# Changing a minibinder for a histidine-containing phosphotransfer protein

The starting design is a 93-residue helical minibinder that lays two helices against its target, histidine-containing phosphotransfer protein 4-like from Diospyros lotus. Every structure and binding effect described here is computed, not measured.

Target (possibly one domain of the protein): MDRRQLVSMRQSLFDEGFLGEKFDELRELQDDDFVEEIVTVFFAESAQSIQKIEKECVEITPIDFSKLNTYLHKIKGSCSSIGAKKVLNECLQFRVYCNAGYEEGCKIALQHLKKELSTLKEQLDAYFQHEFPQVRTQVEYWAADGLEY

Starting design: MSEKDERYIKFLKRILKIMEKILKKLEKKVESDENDEDEFEDEYAFFDLLKSFFKLTVPRMSPESKKKVKKLEKQFEELKEEANEALEKFESR

Co-folded model of the target and the binder:
Amino acid sequence: MDRRQLVSMRQSLFDEGFLGEKFDELRELQDDDFVEEIVTVFFAESAQSIQKIEKECVEITPIDFSKLNTYLHKIKGSCSSIGAKKVLNECLQFRVYCNAGYEEGCKIALQHLKKELSTLKEQLDAYFQHEFPQVRTQVEYWAADGLEY
Amino acid sequence: MSEKDERYIKFLKRILKIMEKILKKLEKKVESDENDEDEFEDEYAFFDLLKSFFKLTVPRMSPESKKKVKKLEKQFEELKEEANEALEKFESR
Repeated sequence: MDRRQLVSMRQSLFDEGFLGEKFDELRELQDDDFVEEIVTVFFAESAQSIQKIEKECVEITPIDFSKLNTYLHKIKGSCSSIGAKKVLNECLQFRVYCNAGYEEGCKIALQHLKKELSTLKEQLDAYFQHEFPQVRTQVEYWAADGLEY
Repeated sequence: MSEKDERYIKFLKRILKIMEKILKKLEKKVESDENDEDEFEDEYAFFDLLKSFFKLTVPRMSPESKKKVKKLEKQFEELKEEANEALEKFESR
């Protein structure tokens, strides 16, 4: 595993807009192993929030936009905290539709949010698999043992 | 005690230190007159993420390691209560 390849992979995540400055600030404050474990918890919590958002958008008529905004707020804050720039942008767009009471916009924004979150997970899974093989084994154990994706 | 459990104890200690730093930021924002609602919300969301990490980690440790982290669990519960108080004060600001 080449350190220059890892640096190139990380730079690509920033250049493509998946990650922002906040992610590097997180890494500067913590060991790299710790960052992967925090990101794994981020995805688990985000999956639970998405489940609640999806229930509100699909099963409840009319949509309770106040509840929806509460769930969005949690994901938005988590994205900001770890520097998940593209997913954060989707949360902000979703919030615009939610505040406007635009039901069809919210349903579309939900699909965009799910897609961007899934894409980010694929990118970070690949990155962490190469950078932290030992920590990666721990993360997979948690995913198998009870974290929802 | 296994090497895995020692790593988890190290991470739990770091989590508590970071949660304490976040709590101080939250409490400072509660006392501020500035329009900093987004900043408070972002910091609280990070606190919640670390809280979830702590709650998921302890049950996976050996019984021997769980005994050794009881002090950390007490500190964790105190931080949770203080953060909840900060949130209530911020919302009433």

On binder helix 1, F11, I15 and I18 gather around target F34, while R7, K10 and R14 pair with target aspartates. On helix 2, F46, L49, L50 and F53 cover a hydrophobic stretch that includes target L26, I38, V41 and F42. Binder D38 and D42 form salt bridges with target K76.

Each design below alters the working design, the best so far, which at first is the starting design.

## K10I and L49V

True or false: the variant with K10I and L49V would outperform the working design. False, it is predicted to bind worse.

Binder K10 pairs with target D31, and L49 rests against target I38, V41 and F42. Isoleucine gives up the charge and valine has less reach. Either could matter, but the variant has no reliable placement on the target in which to check.

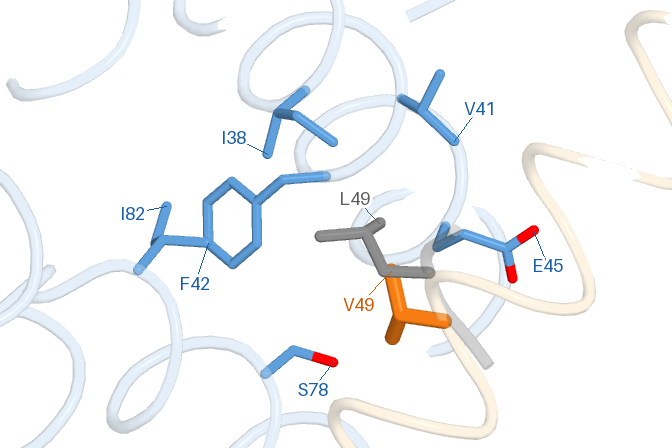
L49V near target I38, V41 and F42, with the old side chain gray, the new one orange and target residues blue. Dashes in these pictures mark polar contacts in a single prediction; the description keeps to bonds found in a majority of the models.

## S52Q

Suppose S52Q were introduced. What would happen to binding? It is predicted to weaken.

On helix 2, S52 sits against target E45 and hydrogen-bonds to it. Glutamine can also donate a hydrogen bond, but may be too long for this spacing. Its own contacts are unknown because the modelled complex is uncertain.

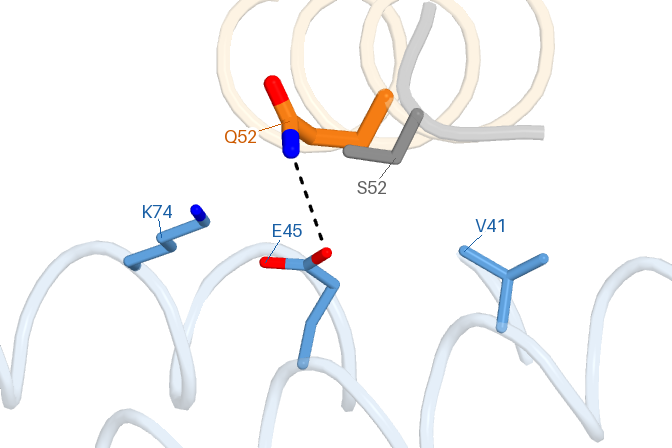
S52Q with target V41, E45 and K74.

## F11H and E77K

Would F11H and E77K together help or hurt the interaction? They are predicted to help, and this becomes the working design.

Binder F11 lies against target D33, F34 and E37. Histidine keeps the F34 contact and hydrogen-bonds to both acids, although binder R14 loses its hydrogen bond to target Q30. A polar ring plausibly suits this acidic edge. Position 77, on helix 3, has no lasting target contact before or after, but the two changes' contributions cannot be separated.

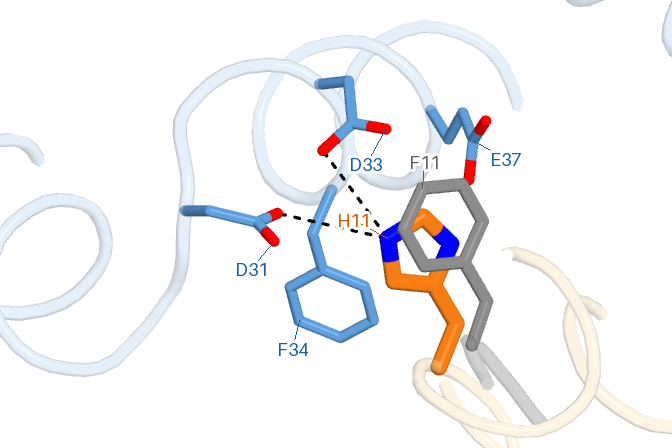
F11H with target D33, F34 and E37.

## P59A

Does the binder bind better with P59A? Yes, far better in the prediction, so this change joins F11H and E77K in the working design.

Neither proline nor alanine at this helix 2 position holds a contact with the target, and binder D48 even loses a salt bridge to target K74. The contacts therefore do not explain the gain. Proline lacks the backbone NH used in helical hydrogen bonding, so alanine may steady the helix.

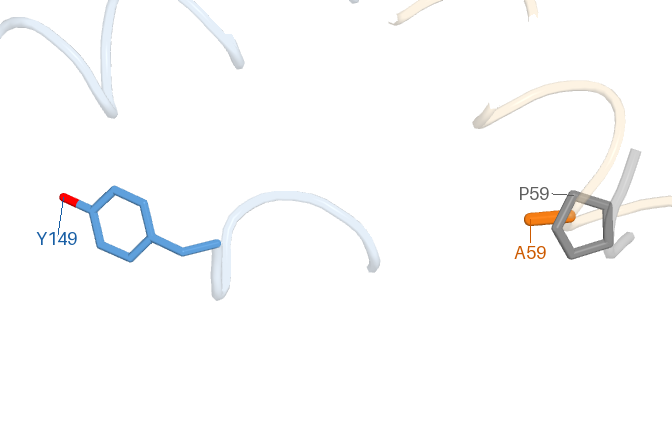
P59A with target Y149.

## R7M and L49F

True or false: adding R7M and L49F would improve on the working design. False, predicted binding is much worse.

Binder R7 forms salt bridges with target D33 and E37, whereas methionine merely touches D33. F49 keeps leucine's contacts with target V41 and F42 and adds I38, but the binder shifts, and its D42 loses a backbone hydrogen bond to target S81. Lost charge, added bulk or both could be responsible.

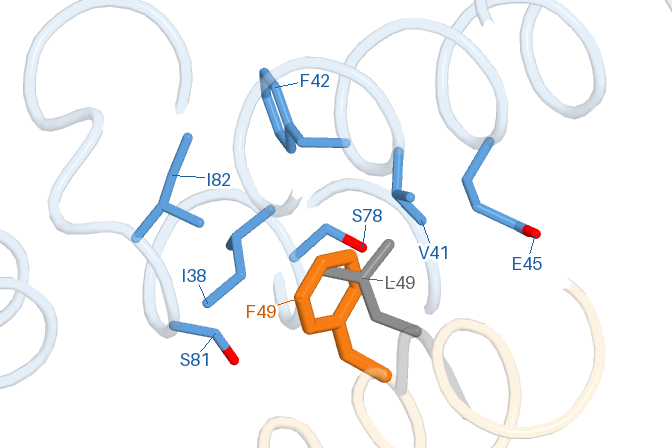
L49F with target I38, V41 and F42.

## I15F

Suppose I15F were introduced. How would binding respond? It is expected to weaken sharply.

On helix 1, I15 nestles against target F34. Phenylalanine is also hydrophobic, but its larger, rigid ring may not fit the space. That remains an inference, since no dependable bound arrangement emerges.

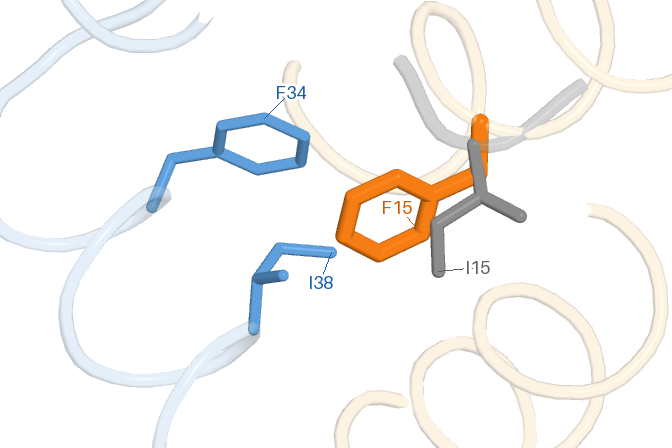
I15F with target F34 and I38.

## I18R and L50I

Would I18R with L50I help or hurt? The pair is predicted to hurt badly.

Binder I18 contacts target F34, while L50 only grazes target I38. In the variant the binder moves: R18 forms salt bridges with target E25 and E28, and both new residues touch target L29. Binder R14 loses its hold on target D32 and F34. The new charge pairs apparently cannot offset the disruption, though neither change can be singled out.

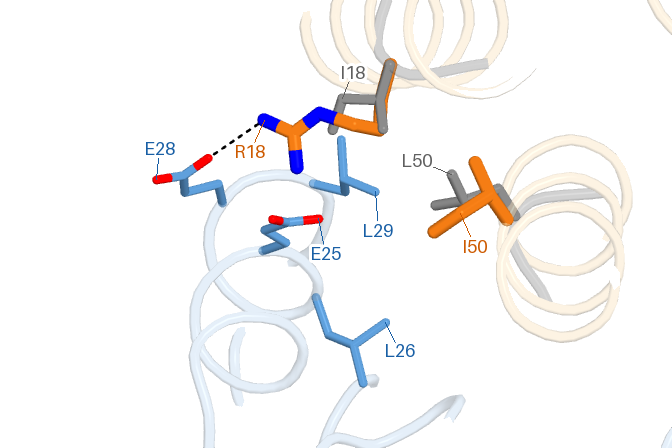
I18R and L50I with target E25, L26, E28 and L29, the old binder overlaid on the new pose.

## R14S

Does the binder bind better with R14S? No, the prediction is about the same, and R14 stays.

Serine preserves arginine's hydrogen bond to target Q30 and its contacts with Q30 and F34. The salt bridge to target D32 goes, but binder H11 gains a hydrogen bond to that acid, which may compensate.

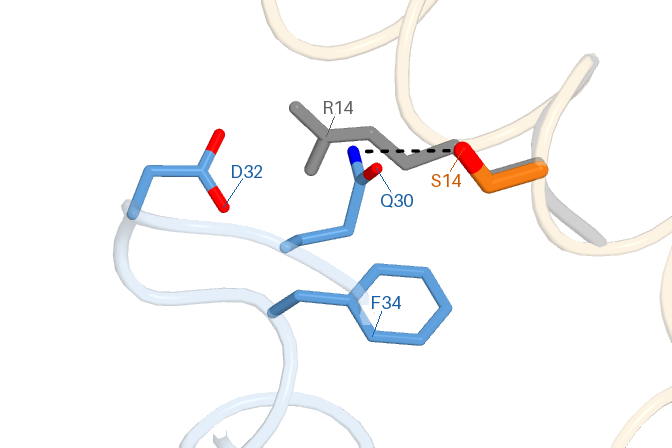
R14S with target Q30, D32 and F34.

## F76M

True or false: the F76M variant would outperform the working design. False, the two are predicted to roughly tie, so F76 remains.

This helix 3 position has no persistent target contact with either side chain. Binder S52 packs less against target E45, with little apparent consequence.

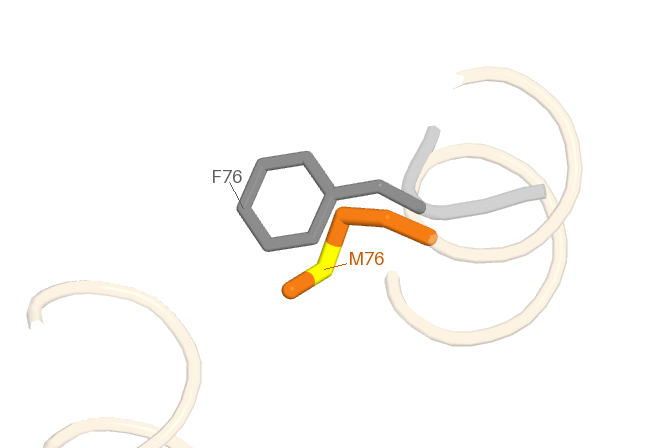
F76M, with no target residue close enough to be drawn.

## L50Q

Suppose L50Q were introduced. What would become of binding? It is predicted to fall steeply.

Glutamine trades leucine's light touch on target I38 for a hydrogen bond to target Q30. Some neighbors gain contacts, but binder R7 and H11 lose their bonds to target D33, and R14 loses its bridge to D32. Leucine may support the packing between the binder's helices in a way that a polar amide cannot.

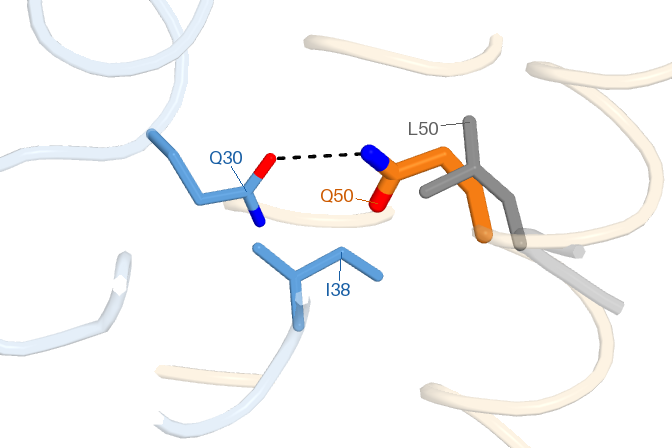
L50Q with target Q30 and I38.

## R14S and I15F

Would R14S and I15F together help or hurt? They are expected to hurt considerably.

Both binder positions normally touch target F34, and the variant cannot be placed with confidence. Alone, R14S is about neutral and I15F is strongly unfavorable, so the phenylalanine is the likely cause. Shrinking its neighbor does not rescue it.

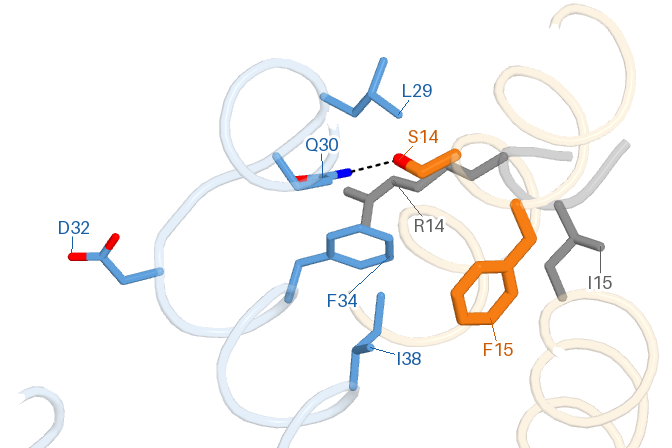
R14S and I15F with target Q30, D32, F34 and I38.

## H11L and I18R

Does the binder bind better with H11L and I18R? No, predicted binding is far worse.

L11 touches target F34, E37 and W142 but cannot make histidine's hydrogen bond to D33. R18 leaves target F34 for L29. Both designs containing I18R fare poorly, which casts suspicion on it, but it is never tried alone.

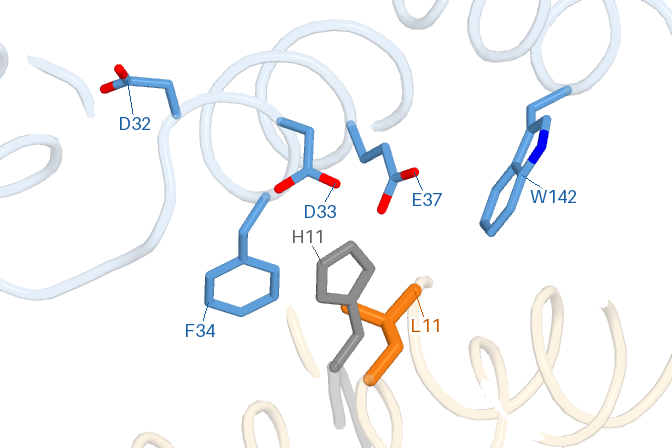
H11L with target D33, F34, E37 and W142.

## F46Y

True or false: F46Y would give an edge over the working design. False, the prediction is close to a tie, and F46 is kept.

On helix 2, F46 lies against target L26 and S81. Tyrosine retains only the S81 contact, suggesting that touching L26 is dispensable and that there is room for a hydroxyl.

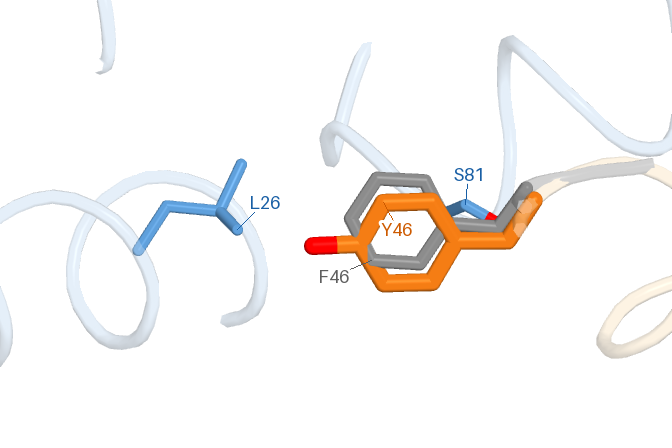
F46Y with target L26 and S81.

## F46I

Suppose F46I were introduced. What would binding do? It is predicted to weaken greatly.

Like tyrosine, isoleucine keeps target S81 and loses L26, so that loss alone cannot explain the result. Here binder D42 also loses its backbone hydrogen bond to S81. A flat ring may seat this part of the helix better than a branched side chain does.

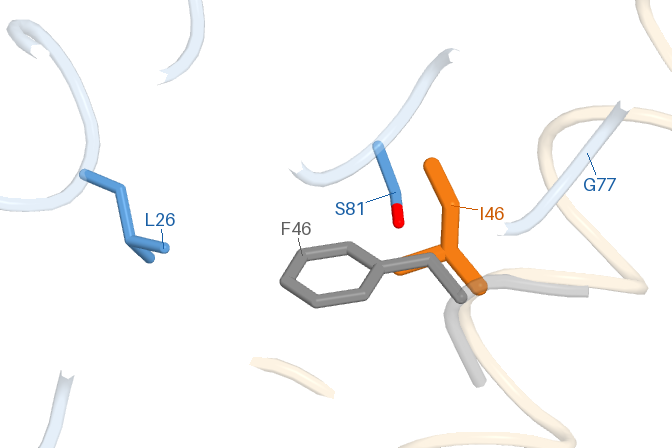
F46I with target L26, G77 and S81.

## D38A and L50I

Would D38A with L50I help or hurt? They are predicted to hurt a great deal.

Binder D38, on helix 2, forms salt bridges with target K76 and R95, and alanine loses both. I50 brushes target I38 much as leucine does, while binder R14 switches from target D32 to D31. The lost bridges are a plausible cause, but L50I also appears in another poor design and may contribute.

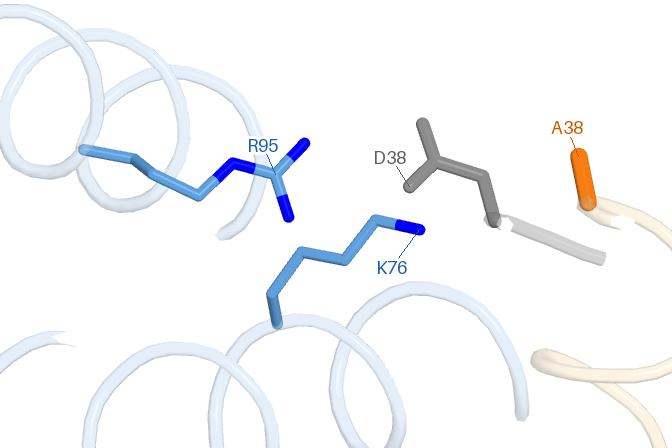
D38A with target K76 and R95.

## The resulting design

The best design overall carries F11H, P59A and E77K. It is predicted to bind far better than the starting design, with a confidently modelled interface.

Final sequence: MSEKDERYIKHLKRILKIMEKILKKLEKKVESDENDEDEFEDEYAFFDLLKSFFKLTVARMSPESKKKVKKLEKQFKELKEEANEALEKFESR

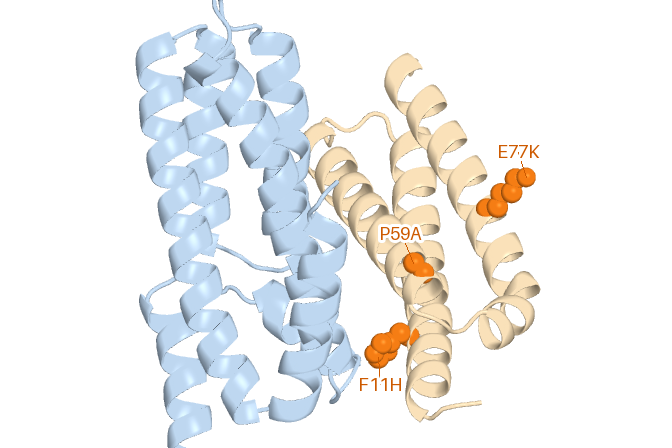
The final complex, with the target pale blue, the binder pale orange and side chains that differ from the start as orange spheres.

## What this target wants

The predictions favor a closely fitted hydrophobic center. Binder I15 and I18 meet target F34, while L49, F53 and L56 gather around target V41, although F53 and L56 are never varied. Position 46 favors an aromatic ring, phenylalanine or tyrosine, against target S81. Position 50 does best with leucine, and position 52 prefers serine to glutamine beside target E45.

Around that center, the favored design matches the target's charges. Binder R7, K10 and H11 face the acidic patch of D32, D33 and E37, while binder D38 and D42 face the basic patch of K76 and R95. Evidence for these positions comes only from paired changes or modelled contacts. Position 14 accepts arginine or serine, and away from the contacts, position 59 strongly favors alanine over proline.

The predictions argue most clearly against phenylalanine at 15, isoleucine at 46, glutamine at 50 or 52, and proline at 59. More tentatively, they discourage arginine at 18, isoleucine at 50, resizing L49, and removing the charge at 7, 10 or 38.